# Designing a minibinder for a CRM domain-containing protein

The target is a CRM domain-containing protein from Opitutae.

Target sequence: MENLPLTGAQKSKLRGLGQKLDAILKVGKDGLTPTFITELSRTLRAHDLIKLRFVGESDRTARAALTTEIEAAGHCTCVGSVGATALFYKPASDPSKSSLPVA

Starting binder sequence: PSAQERFEALLKKLKEQKKKGEYDVEVFKELFKIAIRGGVSEKSRNIFMKLLSEIAKESKDKDLRKFLKAVMKILTRSFAWQAQQ

In silico complex, binder last:
């Protein structure tokens, strides 16, 4: 699943769509708790593109490590970040719900 | 290849990089992702943690040191959680 790399054009499209999104998940000081991972998985099943906010970590390199952890735990891809927010994409199992255009 | 086989190959690559002092962040990231997802022996995970600690102590690259310290903190928590299953 994370083995299918996104093209630069696909990432650019997803970042554009992400500008309109509210952050619907927050990562606190405790990082990715088991409860958060469950919520992440449920949210990604419902939406193929989500935005989240880091509220407990101000350091840029620490946020990069958390981003990689999120990719691993959620089987998703970070497609961009702005400040303390980041966008994650996981291909929809139902193509009719896909944020990416049909080829 | 299995998660364990991929992890061992990447550990060997990381050890070679450490000898040269030339690091590829993607090797760190791939090892990290595999460790989080599971399917790796405790022995291999301990080797990884030791290597990360050594590299973080040796490196003069402040960004790499910060990244590795954050990774080790996350892995310590993740391994504790995996052991409870």
């Amino acid at each position: 699943m994370e083995n299918l790399p996104l093209t630069g054009a696909q990432k650019s499209k997803l970042r554009g769509l992400g500008q309109k999104l509210d952050a619907i998940l927050k990562v606190g000081k405790d990082g990715l708790t088991p409860t958060f991972i469950t919520e992440l998985s449920r949210t990604l099943r419902a939406h193929d593109l989500i935005k989240l906010r880091f509220v407990g970590e101000s350091d840029r390199t620490a946020r990069a490590a958390l981003t990689t952890e999120i990719e691993a735990a959620g089987h998703c891809t970070c497609v961009g970040s702005v400040g303390a927010t980041a966008l994650f994409y996981k291909p929809a199992s139902d193509p009719s719900k896909s944020s990416l255009p049909v080829a | 290849p299995s998660a364990q086989e991929r992890f061992e190959a990447l550990l060997k690559k990381l050890k070679e990089q450490k000898k040269k002092g030339e690091y590829d962040v993607e090797v760190f990231k791939e090892l990290f992702k595999i460790a989080i997802r599971g399917g790796v022996s405790e022995k291999s995970r301990n080797i990884f943690m030791k290597l990360l600690s050594e590299i973080a102590k040796e490196s003069k690259d402040k960004d790499l040191r910060k990244f590795l310290k954050a990774v080790m903190k996350i892995l310590t928590r993740s391994f504790a959680w995996q052991a409870q299953q």

All structures and binding outcomes here are computed predictions, not measurements.

## The binder's loop and contact helices

Q: Round 1 changes binder valine 40 to threonine. How does it compare with the starting design?

A: It scores about level, so the starting design remains the parent sequence, the best design so far. Neither side chain at this loop position keeps a steady contact with the target. Elsewhere, binder Arg77 loses its hydrogen bond to the backbone of target Asp30, at no evident cost.

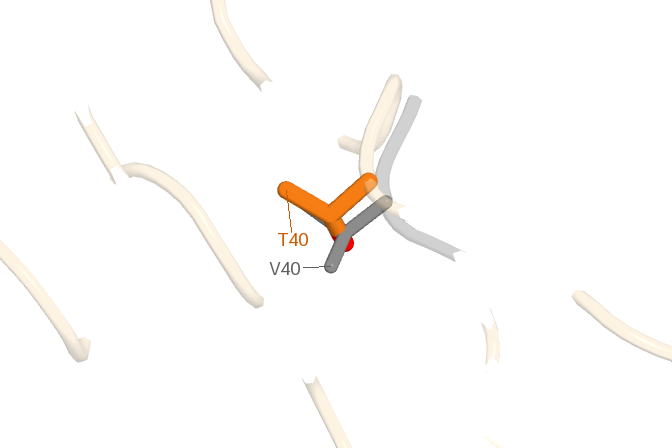
Valine 40 to threonine, with no target residue near enough to draw; close-ups show old side chains in gray, new ones in orange and target residues in blue. Throughout, dashed lines are the polar contacts of just the one model drawn; the description keeps to bonds found in a majority of the models.

Q: What follows in round 2 from changing binder lysine 33 to tryptophan, alanine 70 to tyrosine and arginine 77 to histidine?

A: Predicted affinity falls sharply, and the binder cannot be placed reliably. In the parent sequence, Lys33 on helix 2 forms a salt bridge with target Glu71. On helix 4, Ala70 rests against target Ala62, and Arg77 pairs with target Glu69. Lost charges or added bulk could each be responsible.

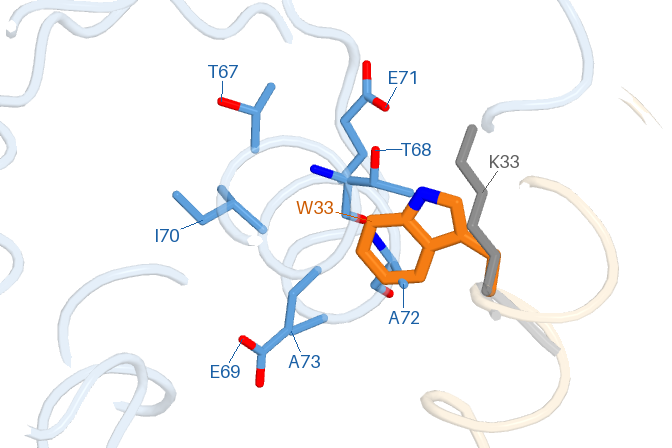
Lysine 33 to tryptophan, overlaid on the earlier pose, near target Thr68, Glu71 and Ala72.

Q: Round 3 makes one binder swap, arginine 77 to phenylalanine. What is the effect?

A: The variant scores far below the parent sequence and has no dependable pose. Arg77 offers both a salt bridge to target Glu69 and a hydrogen bond to the target's Asp30 backbone. A phenyl ring can supply neither, which suggests this site prefers a long, polar, positive side chain.

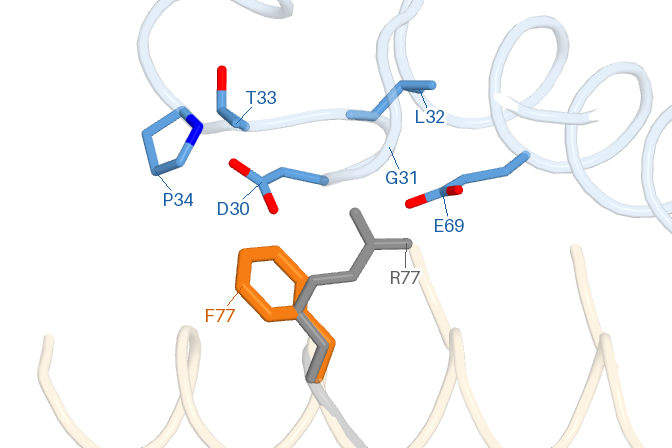
Arginine 77 to phenylalanine, overlaid on the earlier pose, near target Asp30, Pro34 and Glu69.

Q: How does the binder fare in round 4, with lysine 29 to proline, phenylalanine 32 to histidine and isoleucine 74 to arginine?

A: It underperforms heavily in silico, leaving its placement uncertain. Lys29 and Phe32 on helix 2 both lie against target Thr68, while Ile74 on helix 4 nestles among target Ala65, Leu66 and Glu69. Proline may disturb the helix and arginine may bury a charge, but the swaps cannot be judged separately.

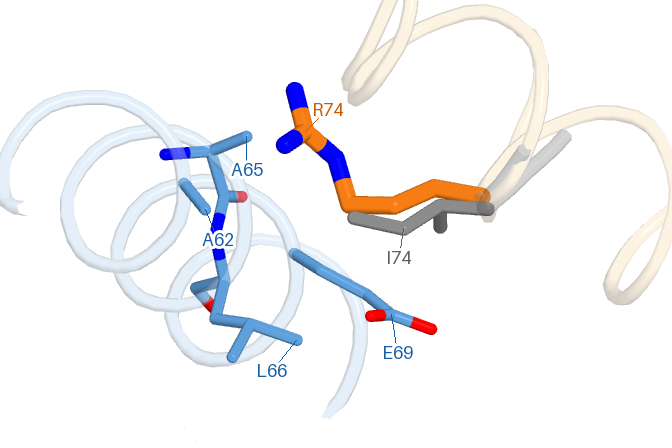
Isoleucine 74 to arginine, overlaid on the earlier pose, near target Ala62, Ala65, Leu66 and Glu69.

Q: Round 5 combines binder phenylalanine 32 to histidine, aspartate 63 to serine and lysine 66 to glutamate. Where does it land?

A: It scores far below the parent sequence, without a trustworthy pose. Phe32 originally covers target Ala65, Thr68 and Glu69. On helix 4, Asp63 only grazes target Thr61, and Lys66 pairs with target Asp59. The set makes a packing residue more polar and reverses a charge, so the cause stays open.

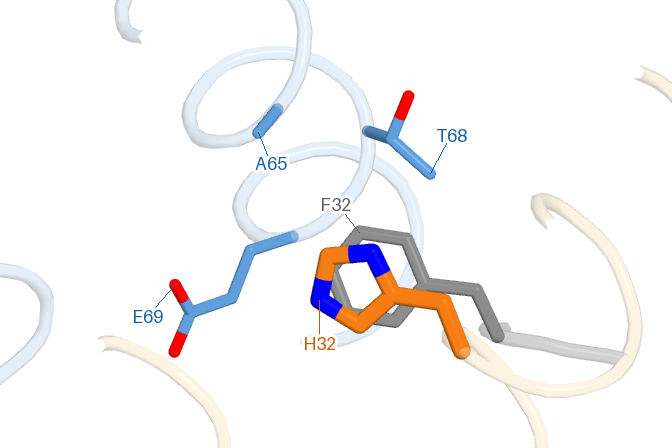
Phenylalanine 32 to histidine, beside target Ala65, Thr68 and Glu69.

## Around the target's Glu71 and Ala72

Q: In round 6, what comes of binder arginine 37 to tyrosine?

A: The swap is predicted to weaken binding greatly, and no reliable complex emerges. Arg37, on helix 2, hydrogen bonds to the backbone of target Glu71 and Ala72, leans on Ala72 and His75, and forms a salt bridge with Glu2. A stiff, uncharged ring probably cannot reproduce that spread of hydrogen bonds.

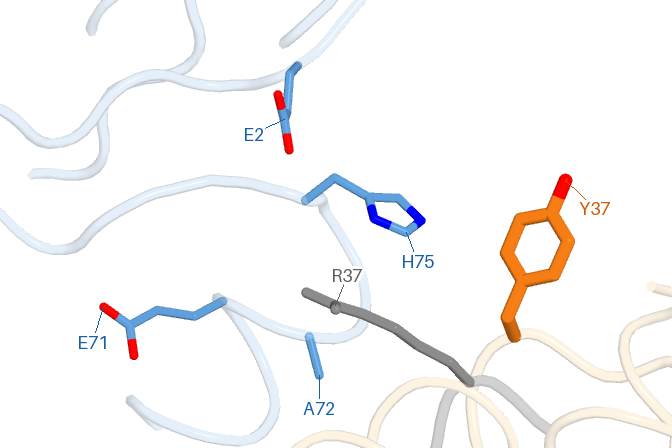
Arginine 37 to tyrosine, beside target Glu2, Glu71, Ala72 and His75.

Q: Round 7 tries binder arginine 37 to glutamate, phenylalanine 67 to alanine and arginine 77 to glutamine. What happens?

A: Predicted affinity drops steeply, and the pose is unresolved. Both arginines face target glutamates in the parent sequence, and Phe67 on helix 4 covers target Ala64 and Ala65. Glu37 cannot donate side-chain hydrogen bonds to the target's backbone, Gln77 lacks charge and Ala67 offers little surface. Any of these may contribute.

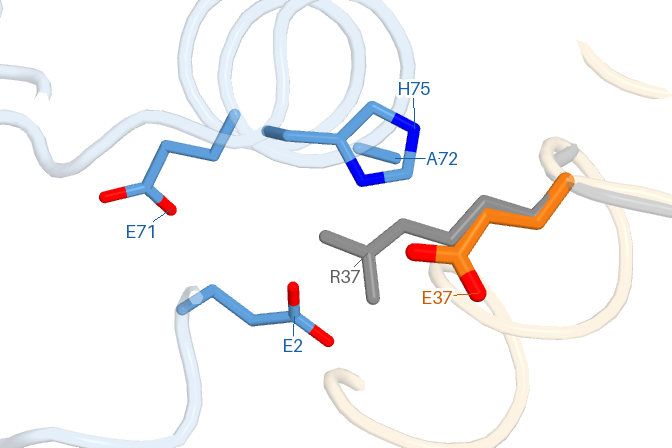
Arginine 37 to glutamate, overlaid on the earlier pose, near target Glu2, Glu71, Ala72 and His75.

Q: What does round 8 yield with binder lysine 29 to serine, lysine 33 to tryptophan and lysine 66 to histidine?

A: The design underperforms by a wide margin in silico and finds no convincing placement. The original lysines supply packing against target Thr68 (Lys29 and Lys33) and salt bridges to target Glu71 (Lys33) and Asp59 (Lys66). Removing positive charge opposite an acidic surface is a plausible cause, as is tryptophan's bulk.

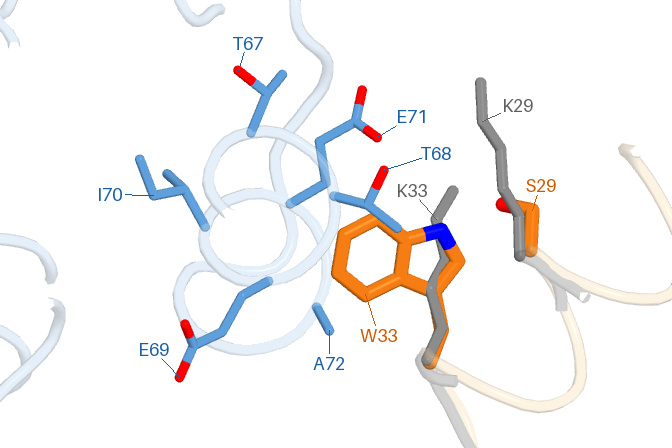
Lysine 33 to tryptophan and lysine 29 to serine, overlaid on the earlier pose, near target Thr68, Glu71 and Ala72.

Q: Round 9 changes binder arginine 37 to glutamine. How does it score?

A: It scores below the parent sequence, though less drastically than tyrosine does. Gln37 still touches target Ala72 and His75 and hydrogen bonds to the Ala72 backbone, but the Glu71 hydrogen bond and Glu2 salt bridge disappear. Binder Lys29 also leaves target Thr68. A flexible donor seems to do part of arginine's job.

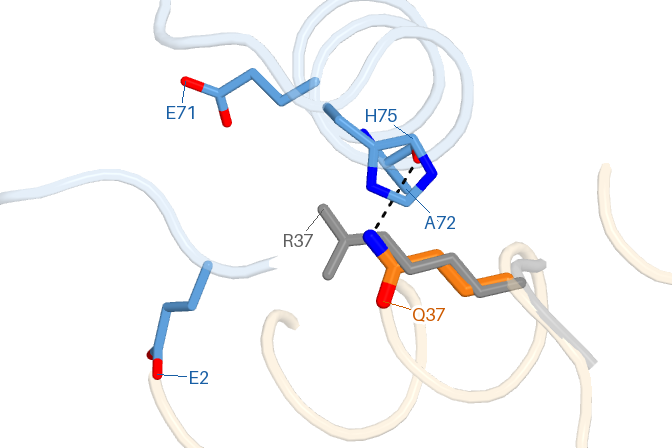
Arginine 37 to glutamine, beside target Glu2, Glu71, Ala72 and His75.

## The Thr61 edge and the wider binder

Q: How does round 10 turn out, with binder glutamine 17 to leucine, valine 27 to leucine and aspartate 63 to glutamate?

A: Predicted affinity rises, and this design becomes the parent sequence. Positions 17 and 27, on helices 1 and 2, have no steady target contact before or after. Glu63, one carbon longer than aspartate, turns a glancing touch on target Thr61 into a hydrogen bond. That may explain the gain, but the leucines could also help by stabilizing the binder's helices.

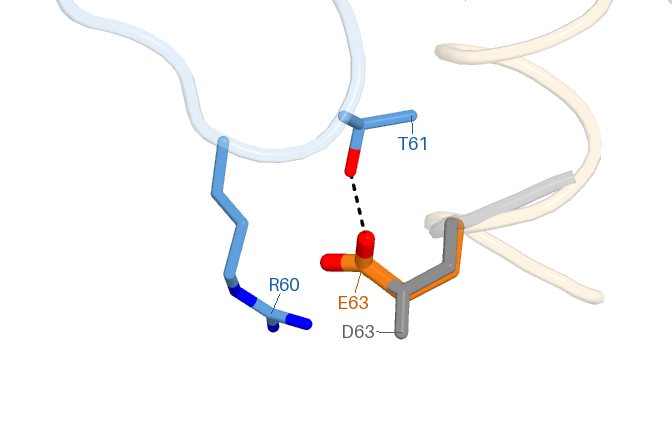
Aspartate 63 to glutamate, beside target Arg60 and Thr61.

Q: Round 11 changes binder glutamate 63 to lysine, phenylalanine 67 to methionine and isoleucine 74 to methionine. What results?

A: The variant scores far below the new parent sequence, with no reliable pose. There, Glu63 bonds to target Thr61, Phe67 lies against target Thr61 and Ala65, and Ile74 meets target Ala65, Leu66 and Glu69. The methionines preserve hydrophobicity but alter shape, and lysine reverses a charge; their separate effects are unknown.

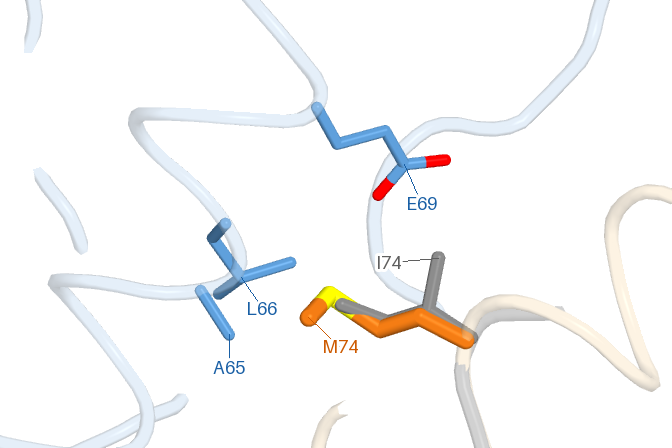
Isoleucine 74 to methionine, overlaid on the earlier pose, near target Ala65, Leu66 and Glu69.

Q: Round 12 applies binder valine 40 to threonine to the current parent sequence. What is the outcome?

A: Here the swap is predicted to weaken binding. Neither residue holds a steady target contact, so the contacts do not explain why this differs from round 1.

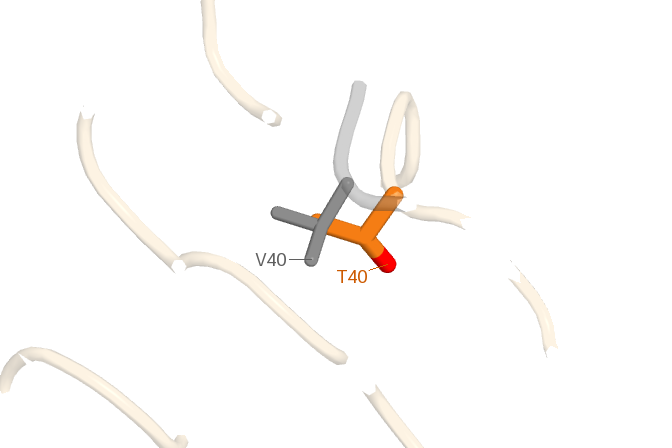
Valine 40 to threonine, with no target residue close enough to show.

## The helix 2 face

Q: What happens in round 13, with binder phenylalanine 32 to tryptophan, lysine 33 to arginine and arginine 37 to valine?

A: Predicted affinity plunges, and the binder's position becomes uncertain. The original trio runs along the target from Ala65 to His75. Valine cannot make Arg37's hydrogen bonds to the target backbone, a likely cost given rounds 6 and 9, though the larger residues at 32 and 33 may add to it.

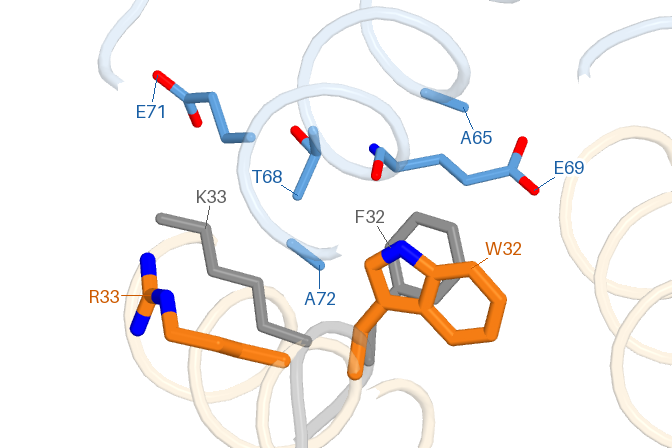
Lysine 33 to arginine and phenylalanine 32 to tryptophan, overlaid on the earlier pose, near target Ala65, Thr68, Glu69 and Glu71.

Q: Round 14 takes binder phenylalanine 32 to threonine. How does that compare?

A: It scores about even with the parent sequence and is not kept. Thr32 touches target Thr68 but gives up Ala65 and Glu69. Meanwhile, binder Phe67 gains contact with target Ala64, and binder Ala70 loses target Ala62. An aromatic ring appears dispensable at position 32.

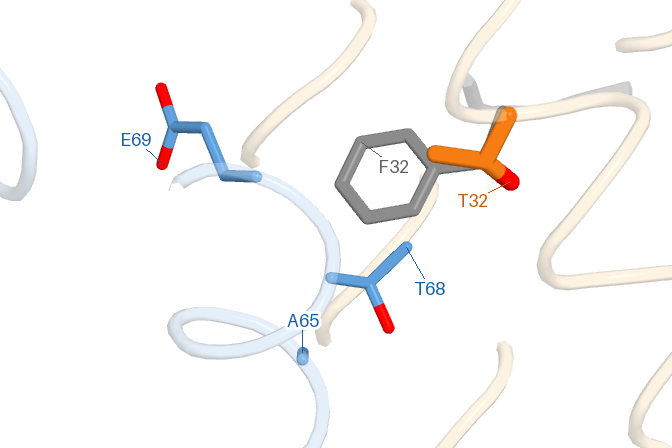
Phenylalanine 32 to threonine, beside target Ala65, Thr68 and Glu69.

Q: Where does round 15 stand, with binder arginine 6 to lysine, lysine 33 to arginine and glutamate 63 to tyrosine?

A: It underperforms the parent sequence in silico. Position 6, on helix 1, stays out of steady contact. Arg33 retains target Ala72 but loses Thr68 and the Glu71 salt bridge, despite keeping the charge. Tyr63 merely brushes target Thr61. Binder Phe32 also loses target Ala65, while Phe67 gains target Ala64. Either lost polar contact could account for the decline.

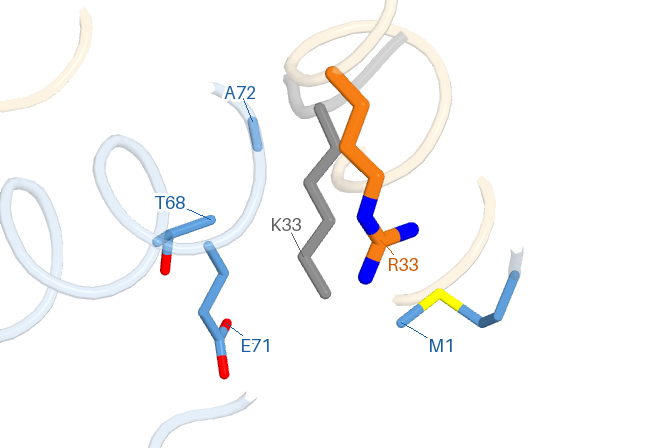
Lysine 33 to arginine, beside target Met1, Thr68, Glu71 and Ala72.

Q: Round 16 brings binder lysine 33 to tyrosine, isoleucine 74 to histidine and arginine 77 to glycine. What is predicted?

A: Predicted affinity falls a long way, and no credible pose remains. Tyrosine cannot form Lys33's salt bridge with target Glu71, and histidine puts a polar ring where Ile74 meets target Leu66. Arg77 only skims target Asp30 and Gly31 in this parent sequence, but glycine could loosen its helix. No single swap can be blamed.

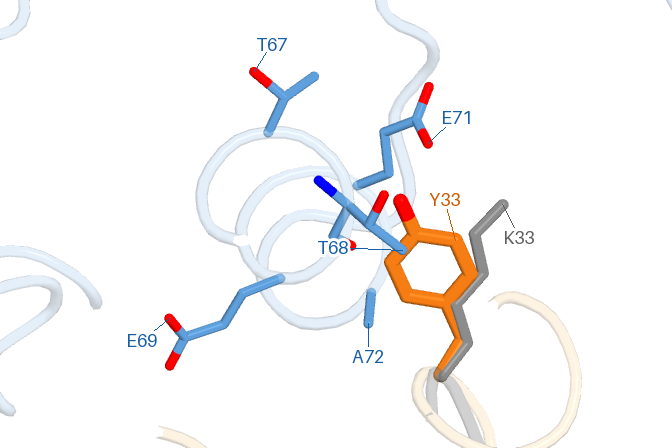
Lysine 33 to tyrosine, overlaid on the earlier pose, near target Thr68, Glu71 and Ala72.

Q: In round 17, what does binder phenylalanine 32 to methionine do?

A: It is predicted to strengthen binding and joins the parent sequence. Met32 keeps contact with target Thr68 and Glu69 while releasing Ala65, and binder Phe67 gains target Ala64. Threonine also allows that Phe67 contact but misses Glu69, so methionine may succeed by combining flexibility with enough reach.

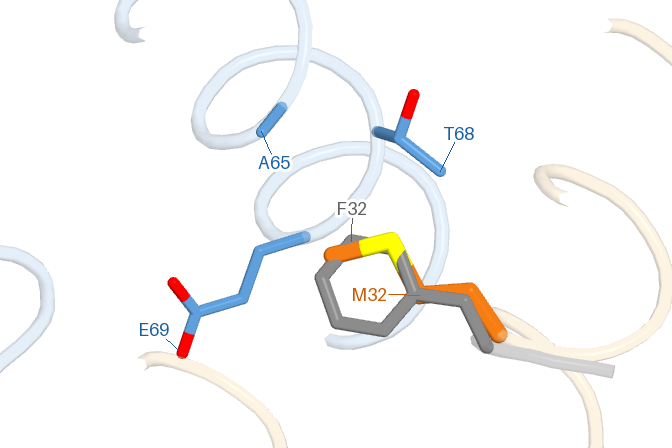
Phenylalanine 32 to methionine, beside target Ala65, Thr68 and Glu69.

## The helix 4 face

Q: Round 18 changes binder alanine 70 to valine. How does the design respond?

A: Predicted affinity holds roughly steady, and alanine stays. Val70 keeps the contact with target Ala62 and adds one with Ala65. There seems to be room for a little more hydrophobic bulk, with no clear reward for filling it.

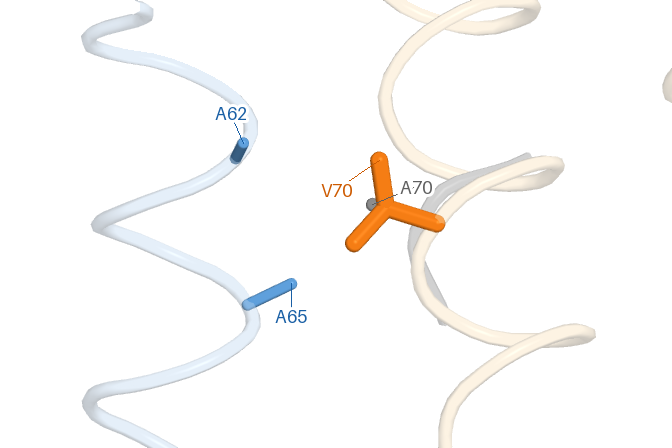
Alanine 70 to valine, beside target Ala62 and Ala65.

Q: What comes of binder lysine 66 to glutamate in round 19?

A: It scores on a par with the parent sequence, which is retained. Glu66 loses the salt bridge to target Asp59 and only brushes Thr61. Binder Glu63 loses its hydrogen bond to target Thr61, while Arg77 gains one to the target's Asp30 backbone. These changes may offset each other, or the lost contacts may matter little. This swap alone is therefore a doubtful explanation for round 5, although the parent sequence there differs.

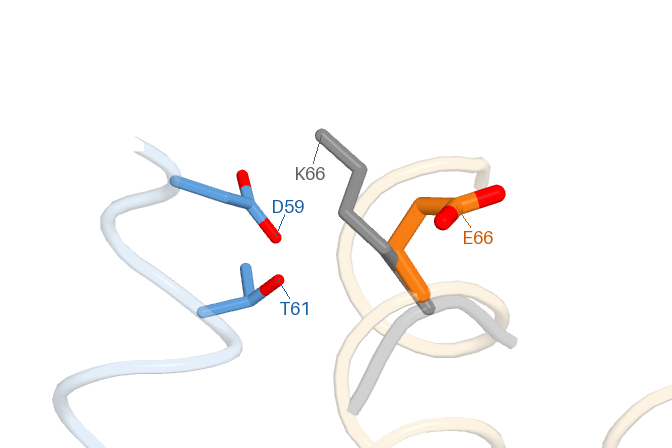
Lysine 66 to glutamate, beside target Asp59 and Thr61.

## The complex and the target's preferences

The best design comes from round 17. It scores above the starting design, has a confidently predicted interface, and carries glutamine 17 to leucine, valine 27 to leucine, phenylalanine 32 to methionine and aspartate 63 to glutamate.

Final binder sequence: PSAQERFEALLKKLKELKKKGEYDVELFKELMKIAIRGGVSEKSRNIFMKLLSEIAKESKDKELRKFLKAVMKILTRSFAWQAQQ

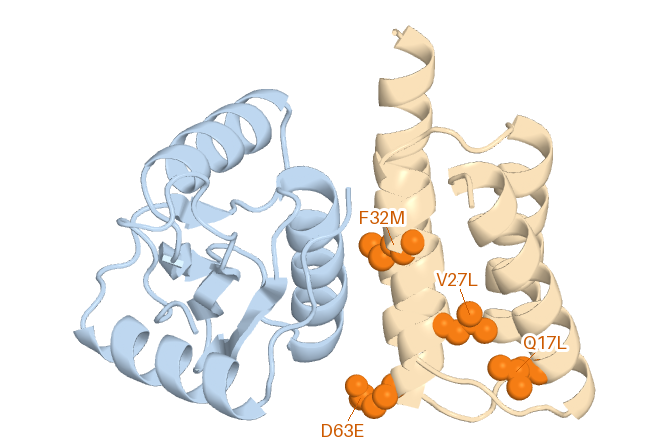
The final complex, with the target in pale blue, the binder in pale orange and side chains changed from the start as orange spheres.

The predictions favor two binder helices gripping the target's helical stretch from Thr61 to Ala72. Single swaps argue most clearly for arginine at binder position 37, bonding to the backbone of target Glu71 and Ala72, and at 77, facing target Glu69. An aromatic replacement at either is heavily penalized. Binder Lys33 suits target Glu71, although its replacements appear only in combinations.

Between these charges, the predictions favor nonpolar packing: flexible methionine at binder position 32 and a small residue, alanine or valine, at 70. Binder Phe67 and Ile74 cover the target's patch of Ala64, Ala65 and Leu66 and seem worth keeping, though neither is changed alone. Binder Lys29, Ile36 and Trp81 add packing against target Thr68, Ala72 and Pro34, respectively.

At the edge, binder Glu63 reaches target Thr61 and is favored together with Leu17 and Leu27, while binder position 66 tolerates either charge. The changes to avoid, on these predictions, are replacing the two interface arginines and combining swaps that remove positive charge, add bulky rings or put polar groups into the hydrophobic center.